Q: The target is the CRISPR-associated endoribonuclease Cas2 from Pseudomonadota.

Target sequence: MIPQPEILMSVYLIAYDLVEEKKNAQIDYQRLWDELRRLGAHRTQLSTWLINVTNTPQELVEHFRDFVDHNDRIWVTKVFRGERWFVNAMAGTNKWLEANPPEPR

Starting nanobody, numbered sequentially like the target: QVQLVESGGGLVQAGGSLRLSCAASGIIFSIIAIGWYRQAPGKERELVAGILIRSSITYYADSVKGRFTISRDNAKNTVYLQMNSLKPEDTAVYYCAAELRDNPGKLYWGQGTQVTVSS

A: All structures and binding changes here are computed predictions, not laboratory measurements.

Q: The first step changes the binder's L to I at position 52, G to Q at 105 and L to I at 107. L52 rests on target L18 and L46, G105 grazes L13, Q45, T48 and F86, and L107 meets Q45. What's the predicted verdict?

A: Very unfavourable, with much weaker binding and no reliable placement on the target. Altered branching or bulk may spoil the fit, but no single substitution can be blamed. The starting design remains the template.

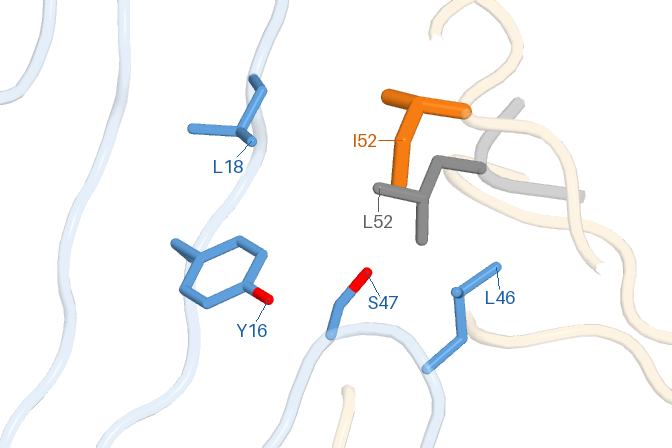
L to I at 52 near target Y16, L18, L46 and S47, with old side chains gray, new ones orange and target residues blue. Here and below, any dashes link polar atoms that lie close in one sampled model; the text counts only contacts that most of the models share.

Q: Binder G50, in CDR2, just brushes target L46. Is the target predicted to be bound less tightly after G to L at position 50?

A: Yes, far less tightly, and the pose becomes uncertain. Glycine has no side chain, so it probably leaves room that L46 needs. The template stays.

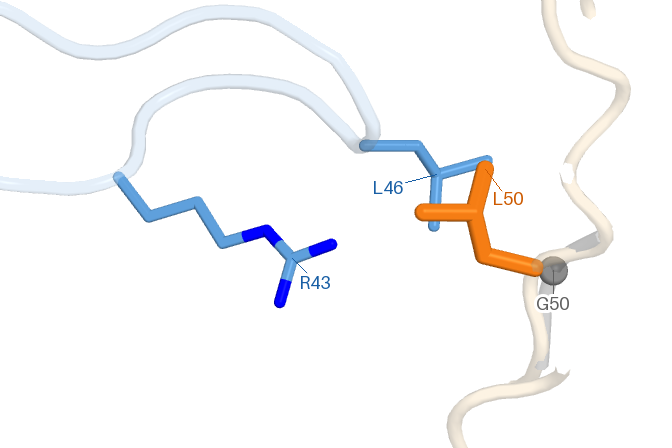
G to L at 50, overlaid on the template's pose, near target R43 and L46.

Q: A33, in CDR1, lies against target L46. After A to P at position 33, does the modelled binder bind more or less avidly?

A: Much less avidly, it seems, with no settled pose. Proline removes a backbone hydrogen-bond donor and restricts the chain, which may distort this contact.

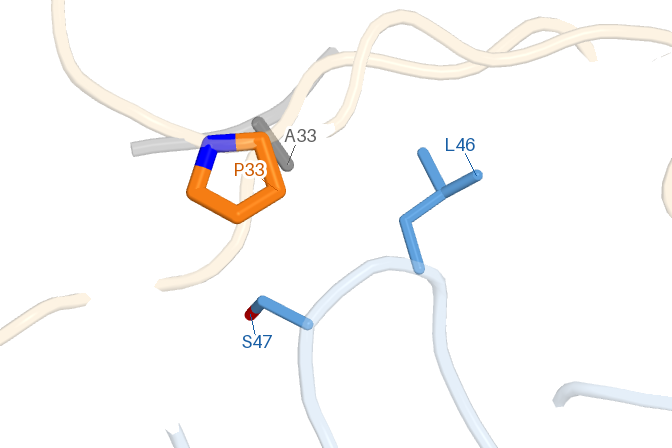
A to P at 33, overlaid on the template's pose, near target L46 and S47.

Q: Next come E to V at position 99, G to M at 105 and L to G at 107, all in CDR3. E99 touches target Q45 and L46, and hydrogen-bonds to S47 and the backbone of both L46 and S47. G105 and L107 adjoin Q45. Is my colleague right to expect poorer binding?

A: Yes, the prediction is far poorer, without a dependable pose. Valine's side chain cannot make those hydrogen bonds, though the other substitutions may also matter.

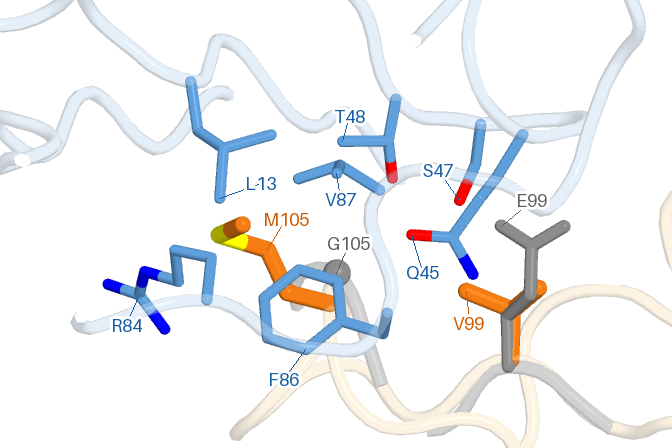
E to V at 99 and G to M at 105, overlaid on the template's pose, near target Q45, S47 and F86.

Q: Binder Y59 contacts target L46 and M90, and R101 forms a salt bridge with target D17. Do Y to F at position 59 and R to N at 101 improve predicted complementarity?

A: No, predicted binding worsens and the placement is unclear. Neutral asparagine cannot keep the salt bridge, a plausible cause, but the lost tyrosine hydroxyl is not tested separately.

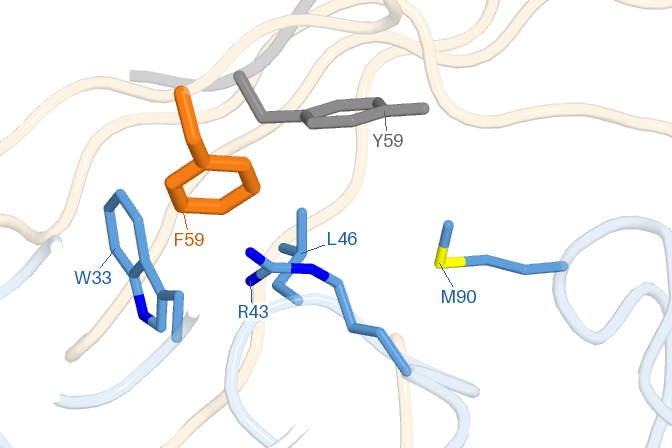
Y to F at 59 near target W33, R43, L46 and M90.

Q: What's the computed verdict on I to F at position 34, G to L at 50 and L to I at 107? I34 and G50 skim target L46, while L107 touches Q45.

A: Strongly unfavourable, with no trustworthy pose. Leucine at 50 is already damaging alone, so this says little about the other two.

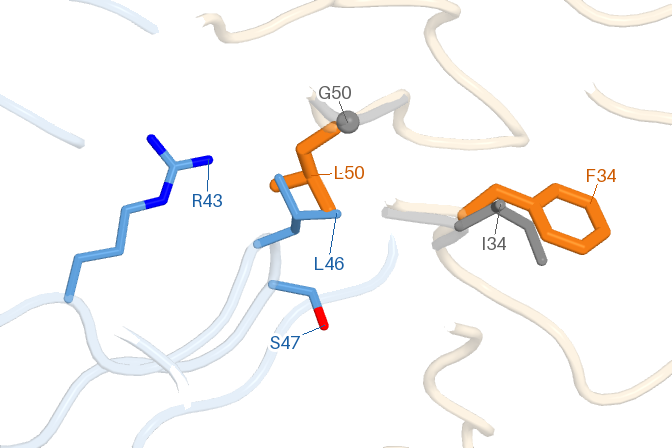
G to L at 50 and I to F at 34, overlaid on the template's pose, near target R43, L46 and S47.

Q: S55 sits against target L18, E99 bonds to L46 and S47, and G105 grazes Q45 and F86. Should the target be bound less tightly after S to Q at position 55, E to Y at 99 and G to L at 105?

A: Yes, far less tightly in the prediction, which finds no clear pose. All three side chains grow and the carboxylate disappears, so crowding or lost hydrogen bonds could be responsible.

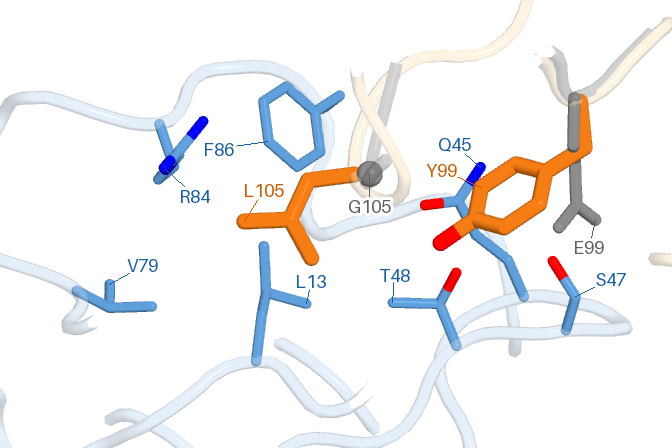
E to Y at 99 and G to L at 105, overlaid on the template's pose, near target Q45, S47 and F86.

Q: Binder R54 pairs with target D17, touches V19, bonds backbone to backbone with E20 and sits near the like-charged R73. Y59 meets L46 and M90, and R101 also pairs with D17. After R to Y at position 54, Y to F at 59 and R to I at 101, is predicted binding more or less avid?

A: Far less avid, apparently, and the pose is unresolved. Target D17 loses both positive partners, the likeliest explanation.

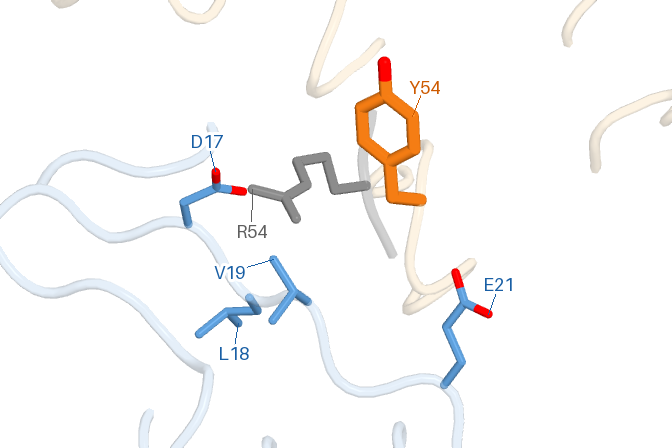
R to Y at 54 near target D17, L18, V19 and E21.

Q: My colleague expects poorer binding from G to T at position 35, Y to H at 59 and P to I at 104. G35 brushes target L46, Y59 contacts L46 and M90, and P104 touches A15. What is your opinion?

A: The prediction agrees, by a wide margin, and gives no firm pose. Two substitutions alter the surroundings of L46, but their effects cannot be separated from the third.

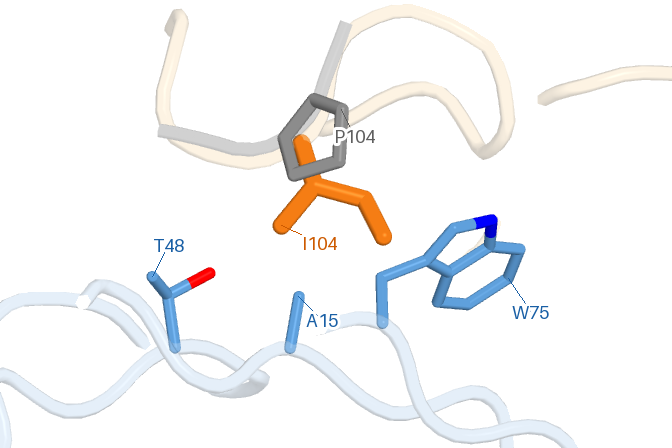
P to I at 104, overlaid on the template's pose, near target A15, T48 and W75.

Q: Do G to I at position 50, E to Q at 99 and K to R at 106 improve the modelled fit? G50 and E99 adjoin target L46, E99 also bonds to S47, and K106 lightly touches Q45 and W85.

A: No, predicted binding worsens sharply, with no convincing placement. Bulk at 50 is again suspect, and glutamine may accept hydrogen bonds less well than glutamate.

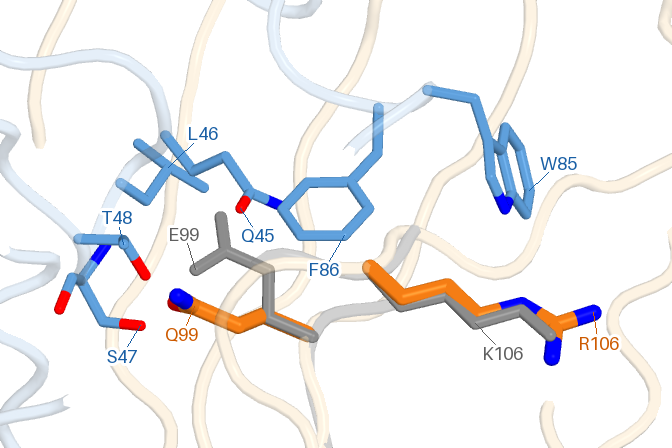
E to Q at 99 and K to R at 106, overlaid on the template's pose, near target Q45, S47 and W85.

Q: I32 rests on target D17, S56 has no lasting contact, and K106 grazes Q45 and W85. What's the predicted verdict on I to V at position 32, S to G at 56 and K to Q at 106?

A: Favourable: binding improves, and this becomes the template. V32 still meets D17, G56 stays clear of the target, and Q106 keeps the same light contacts. The contacts do not explain the gain.

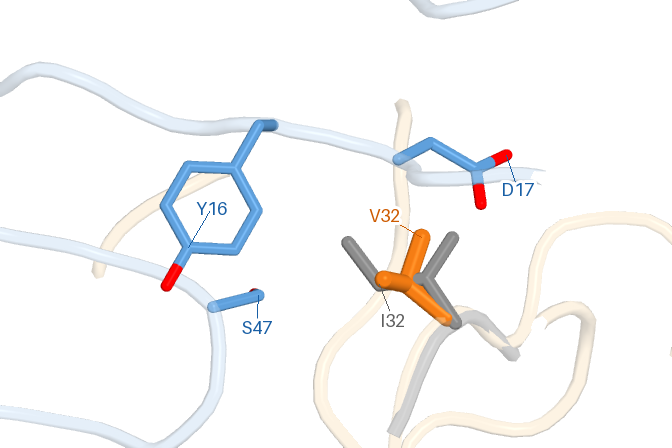
I to V at 32 near target Y16, D17 and S47.

Q: Binder I28, in CDR1, makes no consistent contact. Is the target predicted to be bound less tightly after I to T at position 28?

A: No, more tightly, so the template takes T28. It makes no consistent contact either. A polar side chain may suit this spot better, but any effect appears indirect.

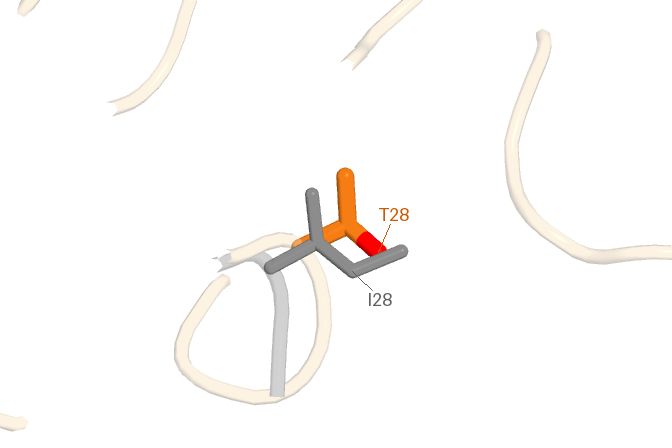
I to T at 28, with no target residue near enough to draw.

Q: L52 now nestles against target L18, L46 and S47. After L to T at position 52, does the modelled binder bind more or less avidly?

A: Much less avidly, it seems. T52 loses those contacts, and binder R54 loses its backbone bond to E20. Binder S55 and I57 gain contacts with L18, which do not compensate. Threonine is probably too short and polar for this hydrophobic patch.

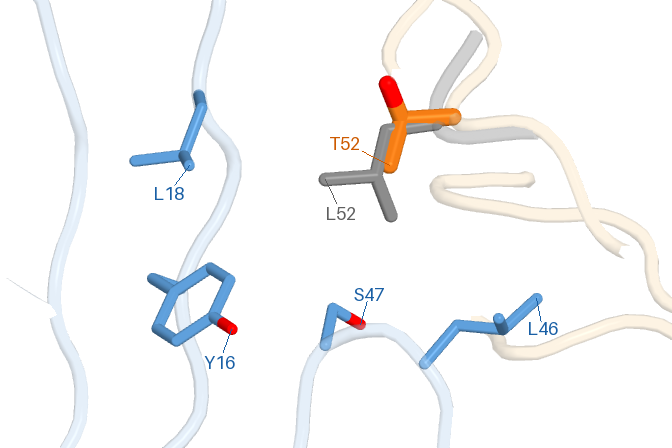
L to T at 52 near target Y16, L18, L46 and S47.

Q: R54 engages target D17, V19 and E20. Is it true, as my colleague predicts, that R to V at position 54 weakens binding?

A: Yes, greatly in the model, leaving the pose uncertain. The salt bridge to D17 seems to outweigh any repulsion from target R73.

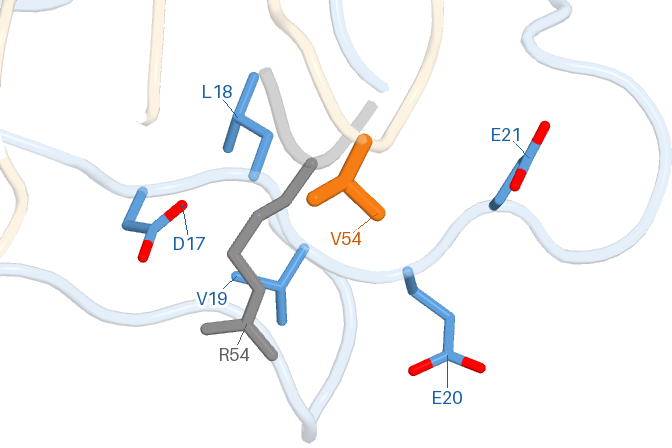
R to V at 54 near target D17, L18, V19, E20 and E21.

Q: F29 has no stable contact, and P104 touches target A15. Do F to D at position 29 and P to I at 104 improve predicted complementarity?

A: Yes, predicted binding improves, and both enter the template. D29 stays off the target, while I104 reaches W75 as well as A15. Binder L107 gains target V87, though I57 loses A25 and T58 loses a backbone bond to Q26. Extra hydrophobic contact may help, but neither substitution is isolated. I104 also appears in an earlier, much weaker variant, so context matters.

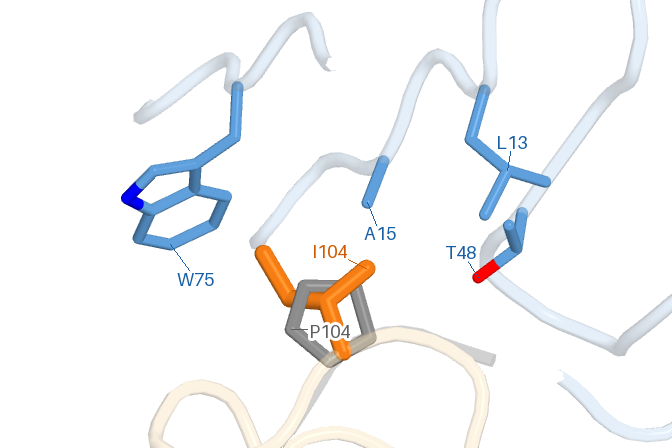
P to I at 104 near target L13, A15, T48 and W75.

Q: G35 skims target L46, and T58 skims Q26. What's the computed verdict on G to M at position 35 and T to N at 58?

A: Very unfavourable, with no reliable pose, so the template stands. As with threonine at 35, crowding of L46 is plausible, but other substitutions accompany both.

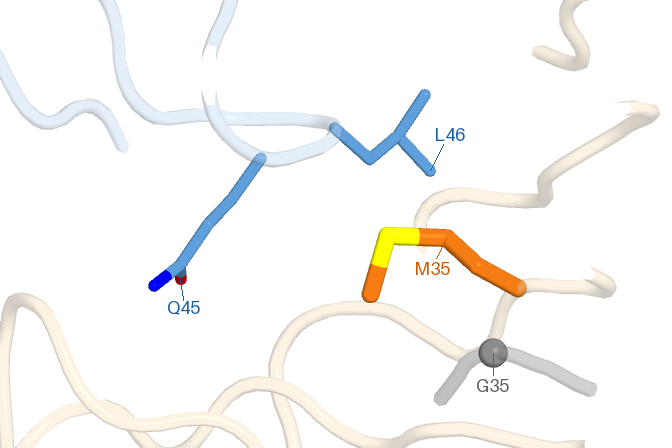
G to M at 35 near target Q45 and L46.

Q: Should the target be bound less tightly after L to P at position 52, where leucine contacts target L18, L46 and S47?

A: Yes, far less tightly by prediction, with no settled placement. Every variant replacing L52 fares badly, suggesting that leucine's particular reach and shape matter.

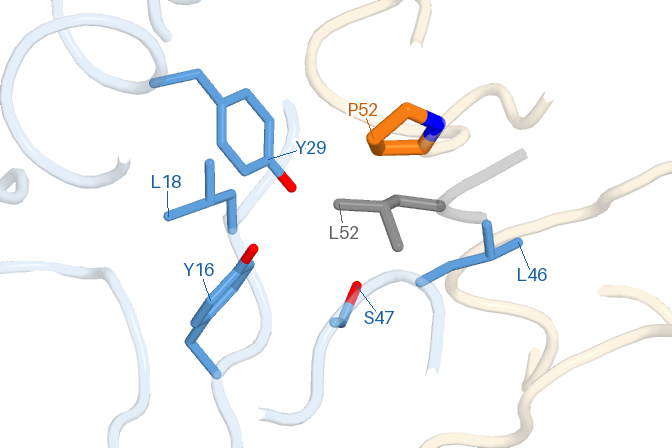
L to P at 52 near target Y16, L18, Y29, L46 and S47.

Q: G50 brushes target L46, and T58 brushes Q26. After G to Y at position 50 and T to D at 58, is modelled binding more or less avid?

A: Far less avid, it seems, and the pose is doubtful. Tyrosine, like leucine and isoleucine, probably finds no room at 50, although D58 may contribute.

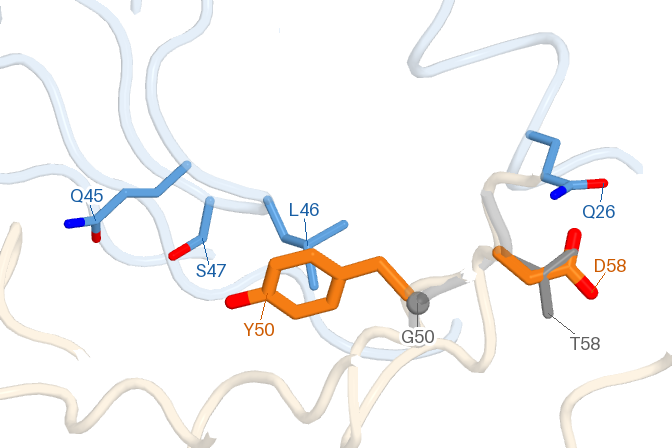
G to Y at 50 and T to D at 58, overlaid on the template's pose, near target Q26, Q45, L46 and S47.

Q: R54 engages target D17, V19 and E20, and I57 lies against Q26, Y29 and W33. My colleague expects R to L at position 54 with I to F at 57 to bind more poorly. Do you agree?

A: Yes, predicted binding is much weaker. L54 keeps only V19, and F57 keeps Y29 and W33. Binder S55, R101 and L107 also lose contact with target L18, W75 and V87, respectively. The missing salt bridge again seems a likely cause.

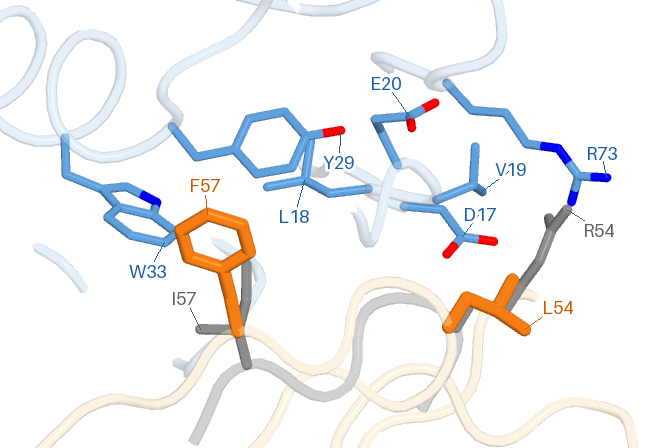
R to L at 54 and I to F at 57 near target D17, V19, E20, Y29 and W33.

Q: Which design is best overall?

A: The template carrying T28, D29, V32, G56, I104 and Q106. Its predicted binding is far better than the starting design's, with moderate confidence in the interface.

Its sequence: QVQLVESGGGLVQAGGSLRLSCAASGITDSIVAIGWYRQAPGKERELVAGILIRSGITYYADSVKGRFTISRDNAKNTVYLQMNSLKPEDTAVYYCAAELRDNIGQLYWGQGTQVTVSS

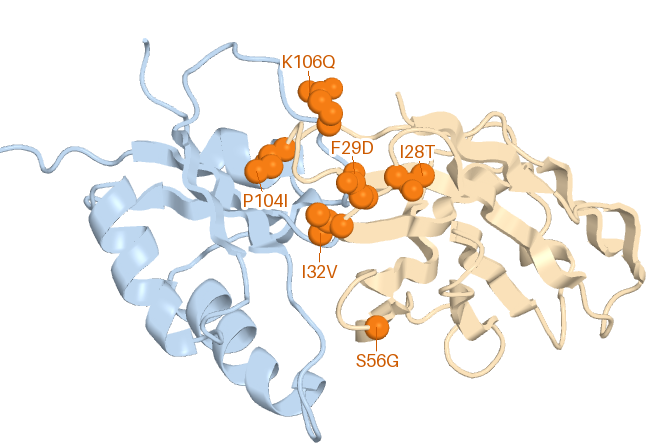
The final complex, with the target pale blue, the binder pale orange and substituted side chains as orange spheres.

Q: What does this target want from a binder?

A: The predictions favor a close fit around target L46: small A33, hydrophobic L47, L52 and Y59, and glycine at 50 and probably 35. They favor positive charge facing target D17, from R54 and probably R101, while binder R72 pairs with target E20.

E99 supplies hydrogen bonds to target L46 and S47, and G105 bonds through its backbone to Q45 and V87. Both seem worth keeping, though neither is changed alone. Hydrophobic I57 covers target Y29 and W33, I104 covers A15 and W75, and L107 meets V87.

The predicted gains come at the edges, including polar residues at binder positions 28 and 29. Avoid bulk at 50, proline at 33, shorter side chains at 52 and losing the arginine at 54.